# Shaping a minibinder against an enterobacterial protein

The target is dTDP-Rha:alpha-D-GlcNAc-pyrophosphate polyprenol from Enterobacterales, and the binder is a 94-residue miniprotein. All structures and binding effects described here come from computation rather than laboratory measurement.

Target sequence: MHKKILVVIVTHNSSKYLGWALEPLLHNSECQVRIVDSGSSDTAYLNTLTRENEEIDIIFENNIGFAKANNRGLYDIINYDFVLFLNPDARIENDVLNVLLERIYEKKHSNVGIFSVPLIQYNFDEGNASNNYDSLGIYCDYLGRWKDIRCEINSTSLVNYEAICGAFMLCRVSALMQLKDSSGNIGFEESFFMYKEDIELSLRIKRKWQILMFHDLFAYHCRGWGGERKKNPYWSRLISAKNDMKIASKFKKRALPFSILKYLYVILIERNGRSE

Starting design: VEVSISEESIKELVKFAFGDDPDDGKSPKEILERLEKYAEKILEEDDEDDEDDEEDKKFLKRILKVLRRLLKGNFAVVFEDLEELEEIFARYDR

Predicted structure:
Amino acid sequence: MHKKILVVIVTHNSSKYLGWALEPLLHNSECQVRIVDSGSSDTAYLNTLTRENEEIDIIFENNIGFAKANNRGLYDIINYDFVLFLNPDARIENDVLNVLLERIYEKKHSNVGIFSVPLIQYNFDEGNASNNYDSLGIYCDYLGRWKDIRCEINSTSLVNYEAICGAFMLCRVSALMQLKDSSGNIGFEESFFMYKEDIELSLRIKRKWQILMFHDLFAYHCRGWGGERKKNPYWSRLISAKNDMKIASKFKKRALPFSILKYLYVILIERNGRSE
Amino acid sequence: VEVSISEESIKELVKFAFGDDPDDGKSPKEILERLEKYAEKILEEDDEDDEDDEEDKKFLKRILKVLRRLLKGNFAVVFEDLEELEEIFARYDR
Repeated sequence: MHKKILVVIVTHNSSKYLGWALEPLLHNSECQVRIVDSGSSDTAYLNTLTRENEEIDIIFENNIGFAKANNRGLYDIINYDFVLFLNPDARIENDVLNVLLERIYEKKHSNVGIFSVPLIQYNFDEGNASNNYDSLGIYCDYLGRWKDIRCEINSTSLVNYEAICGAFMLCRVSALMQLKDSSGNIGFEESFFMYKEDIELSLRIKRKWQILMFHDLFAYHCRGWGGERKKNPYWSRLISAKNDMKIASKFKKRALPFSILKYLYVILIERNGRSE
Repeated sequence: VEVSISEESIKELVKFAFGDDPDDGKSPKEILERLEKYAEKILEEDDEDDEDDEEDKKFLKRILKVLRRLLKGNFAVVFEDLEELEEIFARYDR
């Protein structure tokens, strides 16, 4: 059995970035790539990809949400040592990936359930990396707000991360099998649908495992310029607010006052057309 | 801005915040009192030696103000400075 690393990529109209993200993985004999398409309007490019790369597994789903779509990629998970959950707009160079894969098997890391690397912002249209981080991990502030660490200066060791960004989560299969979601599923908490499932998984795994970021490696992520909250549809803001409360209730009770205020704001101010 | 919240909306809030907690069956007022106490405890336990947290403490006091008004005013919620709240949620929401 050659391939011990499963790579799961959830796509949703991802034709712009997917080829770029996949290219380094196709040169790695340790990696089995699985694509789970979650309700794309145009899937023709994925059929072409399958014909050109017969070793890639593809599953087509309706829009079942990011959490459930990732978990659909986990069939036969017992055959693998690790799973990389990778966004379709994230890329790790093959030589960096090889270093990462050597390190995760070291005995000193046997208690680590989730690995990651710094994510550098990538300007896809310009074809270059920026000088800014997309994520150095995720932390919870005094109020209970979850924020990516994006310090562009060299003092990243001053902020302790508590969770891993879902754009690049390299998970130990035995940890995922030990710590299942609320309904007994392996992987992400499926009741979340989308948003904050990476935080939930990180915190759940940390109950018995460590998380570790290798700060001397890196990957790229095309979360370029930030979007405005006002332009997000109401349903997405509602789901995020509900998931904030679920995380607070389960893992961080001191975040309940903030998460409750946010939920009230969403249902009372944003619902009634003020977000249109 | 003052907005009324229905008892149904409060029940949904309790469901998402506490799930199937043994506290099921408590009145919405009792649950809001518990949340108020929780926020007060957070303010007391986080000693004020760290000046970087001062802006966050001001915001937590605003949260307490909302909770206290709910307890007094038949589930009416008062949101002050909506532009500031939108900025806070946009800037600090992952």

The starting binder lays its helices along a largely hydrophobic helical stretch of the target, from L256 to I269. Binder L13, I63, F79 and F89 contribute to this contact, while binder D46, D56 and L60 gather around target loop residue Y142. At the binder's tail, D93 forms salt bridges with target K196 and K262, and R94 with target D148 and D198.

Mutations are made in the binder, and each mutant is built on the running best and compared with it.

## 1. L60Y+A90D

With L60Y+A90D, the binder is predicted to bind better. In binder helix 3, L60 touches only target Y142. Tyrosine keeps that contact, reaches target L143 and P257, and hydrogen-bonds to the backbone of target R254. In helix 4, D90 turns a marginal contact with target R229 into a closer one and hydrogen-bonds to the backbone of target K230. Either new polar anchor could explain the gain, and both are carried forward.

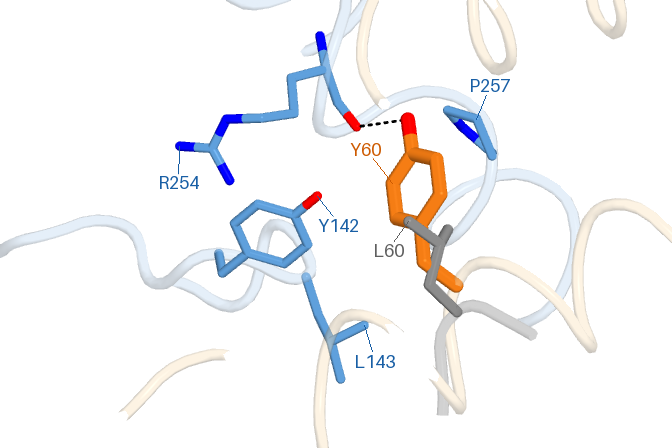
L60Y beside target Y142, L143, R254 and P257, with the old side chain gray, the new one orange and target residues blue. The close-ups each come from a single predicted structure, whose polar contacts are dashed; the description keeps to bonds found in a majority of the models.

## 2. Y60W+D93Q

Against the running best, Y60W+D93Q is predicted to bind far more weakly. The mutant has no reliable modelled placement, so its contacts cannot be read. Tryptophan lacks the hydroxyl of binder Y60, and glutamine lacks the charge that pairs binder D93 with target R229 and K262. Either loss may matter, and neither mutation is kept.

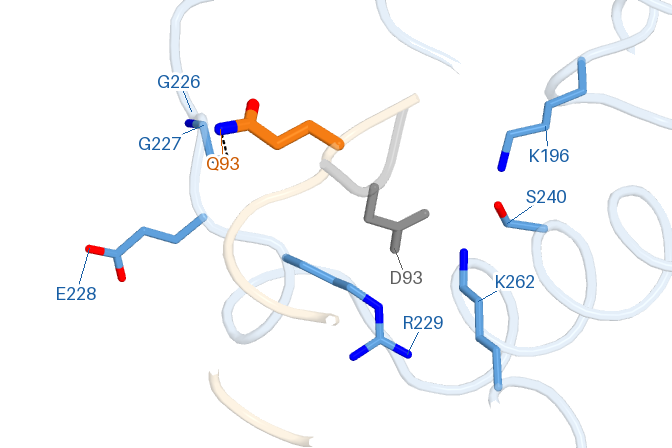
D93Q with nearby target residues, including K196, R229 and K262.

## 3. F18H+R94F

Swap in F18H+R94F and the prediction is a much weaker binder, again with no dependable docking position. Histidine puts a more polar ring where binder F18 meets target L256. Phenylalanine cannot reproduce the salt bridges from binder R94 to target D148 and D198, a plausible but unisolated cause. The pair is discarded.

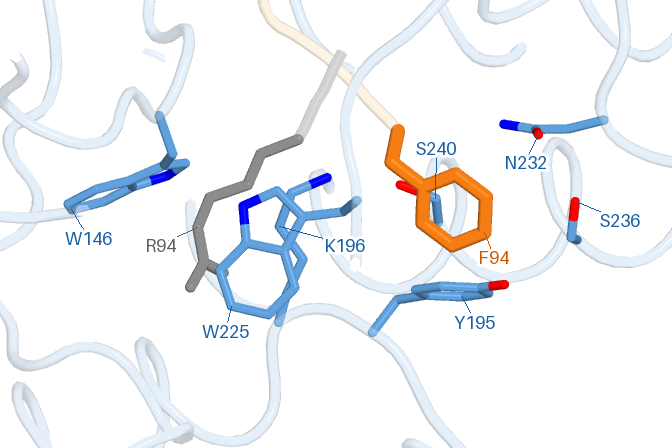
R94F, with the mutant overlaid on the earlier pose, near target W146, Y195, K196 and W225.

## 4. F16W+I88L

The F16W+I88L mutant is classed as strongly affinity-reducing in the prediction. Binder F16 lies against target K242 and M245, and binder I88 against target R145 and F258. A larger ring or altered branching may fit poorly, but the mutant's position is too uncertain to tell. The running best stands.

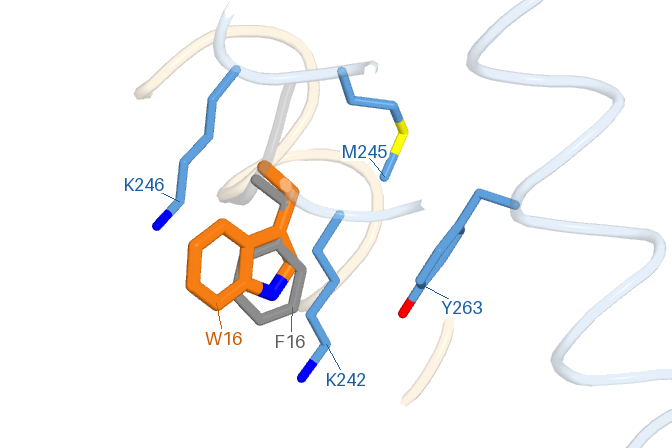
F16W near target K242, M245, K246 and Y263.

## 5. V3Y+F59Q+E86K

For V3Y+F59Q+E86K, the predicted verdict is improved binding. Binder Y3 retains the contact with target L268. Q59 keeps target L143 but gives up F258 and L261, and K86 trades a salt bridge with target K230 for a like-charge encounter and a contact with target Y265.

These local changes do not readily explain the gain. New contacts elsewhere, from binder I5, L43 and L82 to target L264, Y142 and I269 respectively, may contribute. All three mutations are retained.

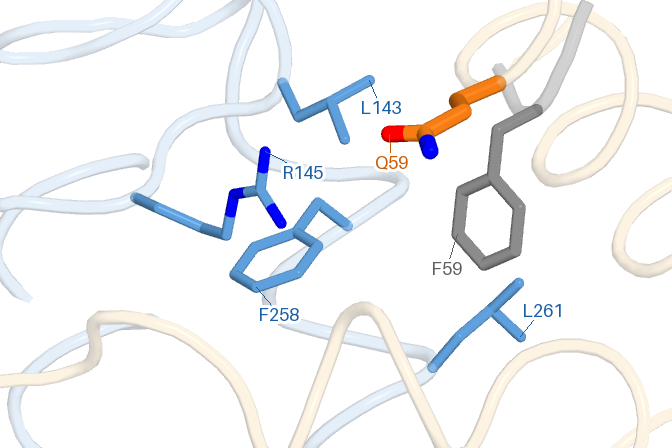
F59Q beside target L143, R145, F258 and L261.

## 6. D56E+L85V

If you make D56E+L85V, predicted binding goes down. In binder helix 3, the longer E56 gains a hydrogen bond to the backbone of target Y142 but brings its negative charge close to target D141. Shortening binder L85 removes a faint contact with target L261. Repulsion may outweigh the new bond, and the pair is dropped.

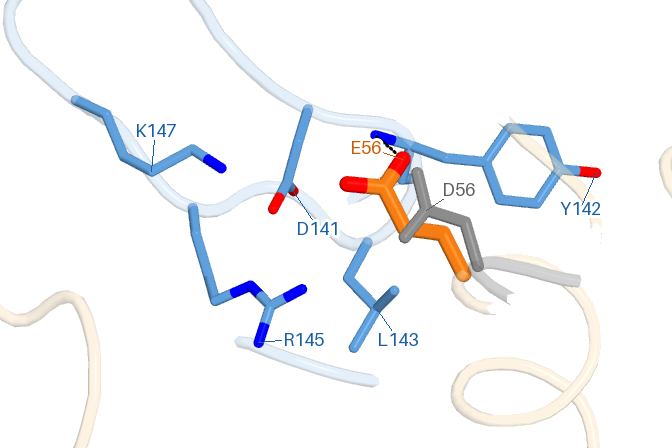
D56E near target D141, Y142, L143, R145 and K147.

## 7. L67F

As for L67F, the binder is expected to bind better. In binder helix 3, leucine only grazes target P257 and L261, whereas phenylalanine rests against both and adds target I260. The larger ring probably fills spare room on this nonpolar surface. Here the gain belongs to a single mutation, which joins the running best.

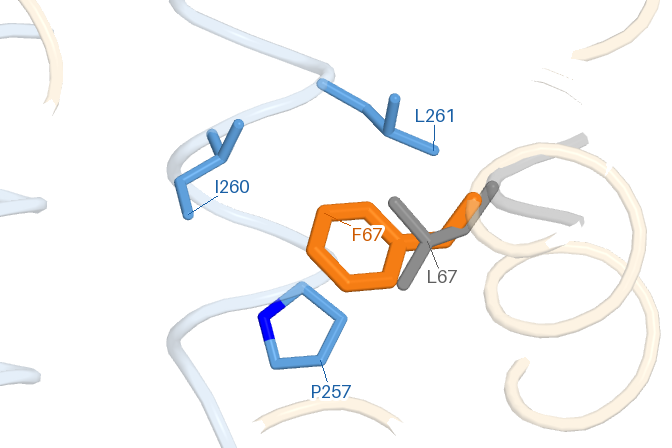
L67F against target P257, I260 and L261.

## 8. L35R+D46L

Beside the running best, L35R+D46L binds more weakly in the model. In binder helix 2, R35 loses the contact with target P257 and places a positive charge near target K253. L46 gives up the aspartate's hydrogen bond to target Y142. Both changes look chemically unfavorable, and neither is kept.

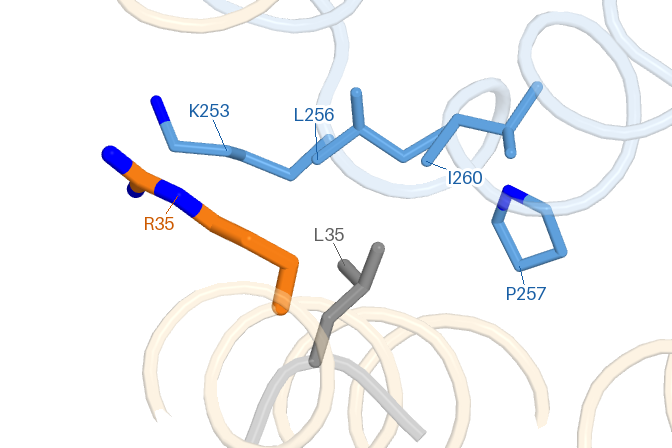
L35R near target K253, L256, P257 and I260.

## 9. A39I+D46L+F67I

Introducing A39I+D46L+F67I gives a far weaker predicted binder. None of the three new side chains holds a consistent contact with the target. Binder position 39 loses its light touch on target P257, position 46 its bond to target Y142, and position 67 its seat on target P257, I260 and L261. The loss agrees with the value of F67, although the blame cannot be divided. The mutant is set aside.

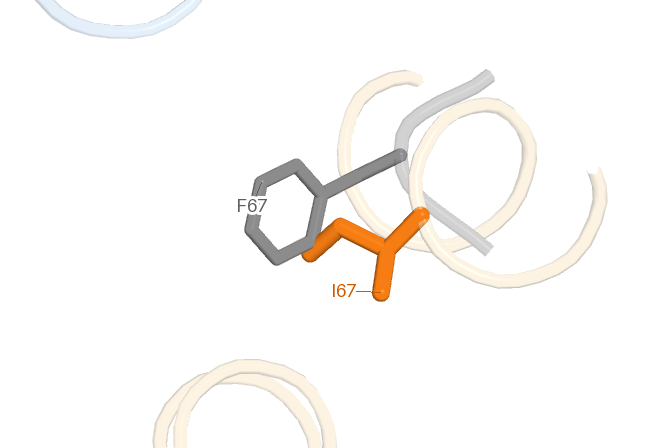
F67I, with the old binder overlaid on the new pose and no target residue close enough to draw.

## 10. L82M

L82M falls in the affinity-neutral class by prediction. In binder helix 4, methionine meets the same target residues as leucine: L264, Y265 and I269. This patch appears to accept either medium-sized hydrophobic side chain, and leucine stays.

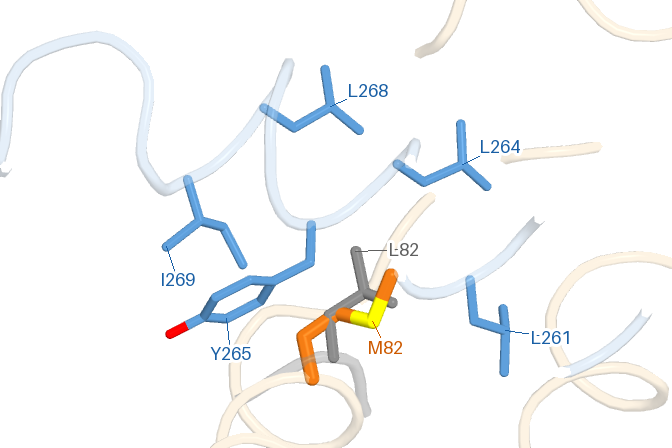
L82M among target L261, L264, Y265, L268 and I269.

## 11. I5Y+F79W

The computed verdict on I5Y+F79W is worsened binding. Binder Y5 adds target L268 to the existing L264 contact, and W79 meets target I269 just as phenylalanine does. Binder D56 loses touch with target L143, but the contacts offer no clear explanation. The larger side chains are not adopted.

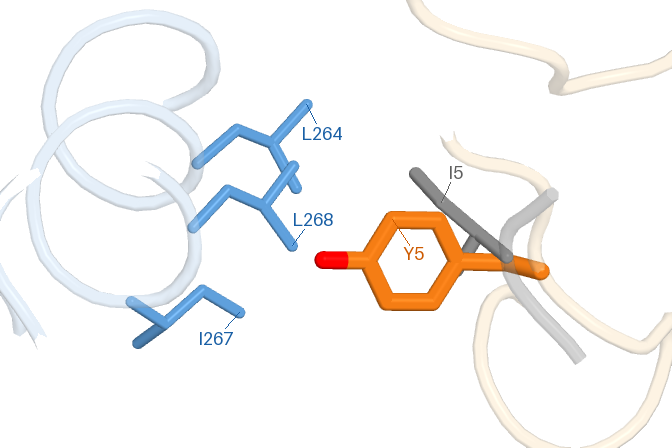
I5Y beside target L264, I267 and L268.

## 12. L13W+F18W+I63M

Make L13W+F18W+I63M and predicted binding falls sharply. In binder helix 1, W13 keeps the same partners, but W18 leaves target L256 and only brushes target S249. In helix 3, M63 loses target P257, as does the unchanged binder L35. The substitutions may together disturb a close fit around target L256 and P257. None is carried forward.

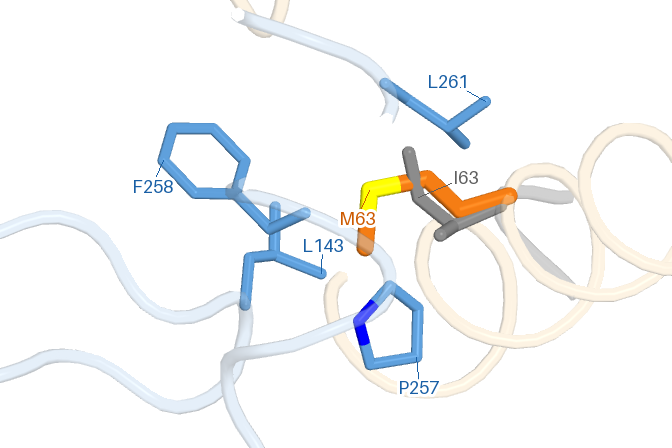
I63M near target L143, P257, F258 and L261.

## 13. Y3I+Y60V+D93E

With Y3I+Y60V+D93E, the binder is predicted to bind much worse. Binder I3 still meets target L268, but V60 loses all contact with target R254, including the backbone hydrogen bond. E93 keeps the salt bridge to target K262 and gains a hydrogen bond to target S240, yet forfeits the bridges to target K196 and R229. Preserving charge apparently does not preserve this network's geometry. The running best is unchanged.

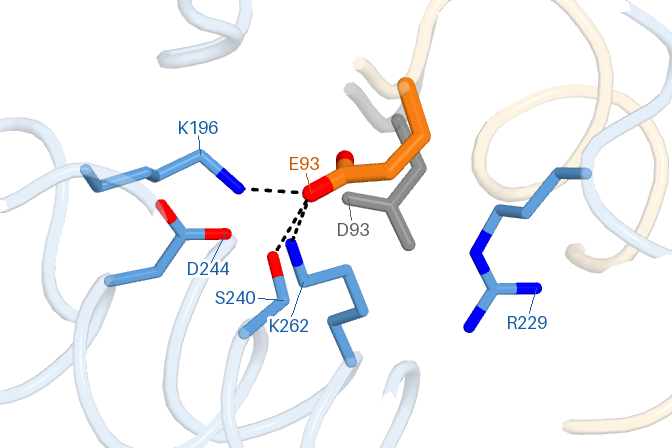
D93E among target K196, R229, S240, D244 and K262.

## 14. A17E+R94N

Relative to the running best, A17E+R94N is expected to bind far more weakly. Binder A17 sits against target M245 and makes a backbone hydrogen bond to target S249, and glutamate retains neither interaction. N94 touches only target K196, abandoning the arginine's salt bridges to target D148 and D198 and its contacts with I138 and W146. Two anchors disappear together, so their costs cannot be separated. Both mutations are dropped.

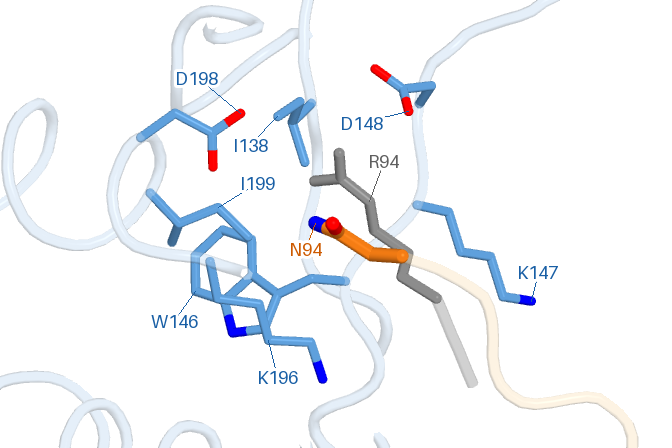
R94N near target I138, W146, D148, K196 and D198.

## 15. F16I+D52L

Swap in F16I+D52L and the model gives a stronger binder. Binder I16 keeps target K242 and M245 and adds K246 and Y263, suggesting that a compact branched side chain fits well here. In a binder loop, L52 reaches target Y142, where aspartate has no lasting contact. Either may supply the gain, and both are kept.

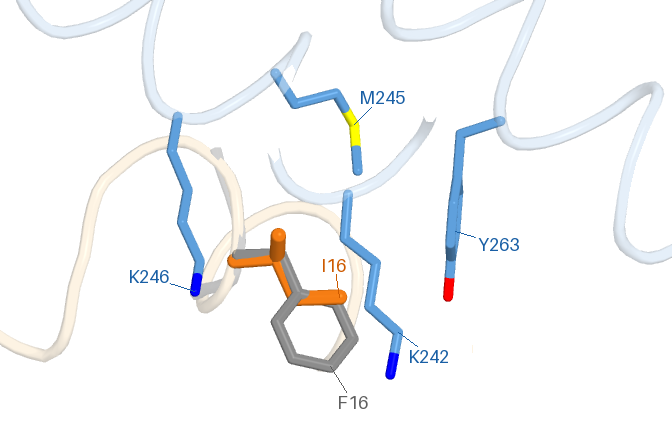
F16I against target K242, M245, K246 and Y263.

## What this target wants from a binder

The best design overall is mutant 15, which carries V3Y+F16I+D52L+F59Q+L60Y+L67F+E86K+A90D. It is predicted to bind far better than the starting design, with a confidently modelled interface.

Final design: VEYSISEESIKELVKIAFGDDPDDGKSPKEILERLEKYAEKILEEDDEDDELDEEDKKQYKRILKVFRRLLKGNFAVVFEDLEELKEIFDRYDR

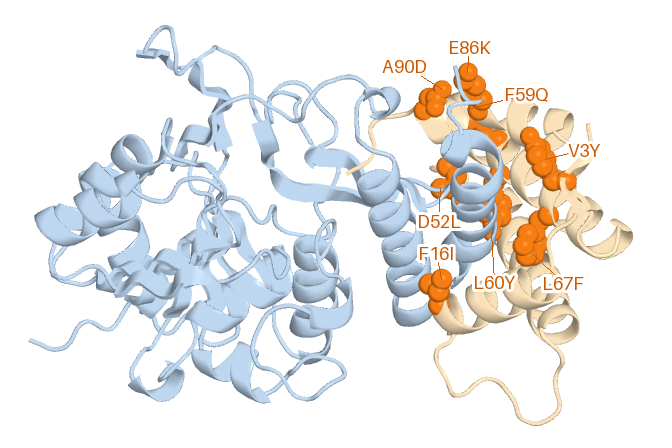
The final complex, with the target pale blue, the binder pale orange and side chains that differ from the start shown as orange spheres.

The predictions favor well-fitted hydrophobic side chains along target L256 to I269: binder L13, F18, L35, I63, F67, F89 and leucine or methionine at 82. F67 has the clearest support, since most other preferences rest on combined mutations. Binder I16 and a small A17 suit the target helix around M245.

Around target Y142, the favored arrangement combines nonpolar contact from binder L52 with hydrogen bonding from binder D46, while binder Y60 spans from this loop to the backbone of target R254. The binder's tail does best with matched charges: D90 facing target R229, D93 among target K196, R229 and K262, and R94 against target D148 and D198.

The predictions argue against replacing D93 or R94, putting a positive charge near target K253, or extending an acidic side chain toward target D141. They also discourage bulk for its own sake, as every mutant that introduces tryptophan is predicted to bind worse.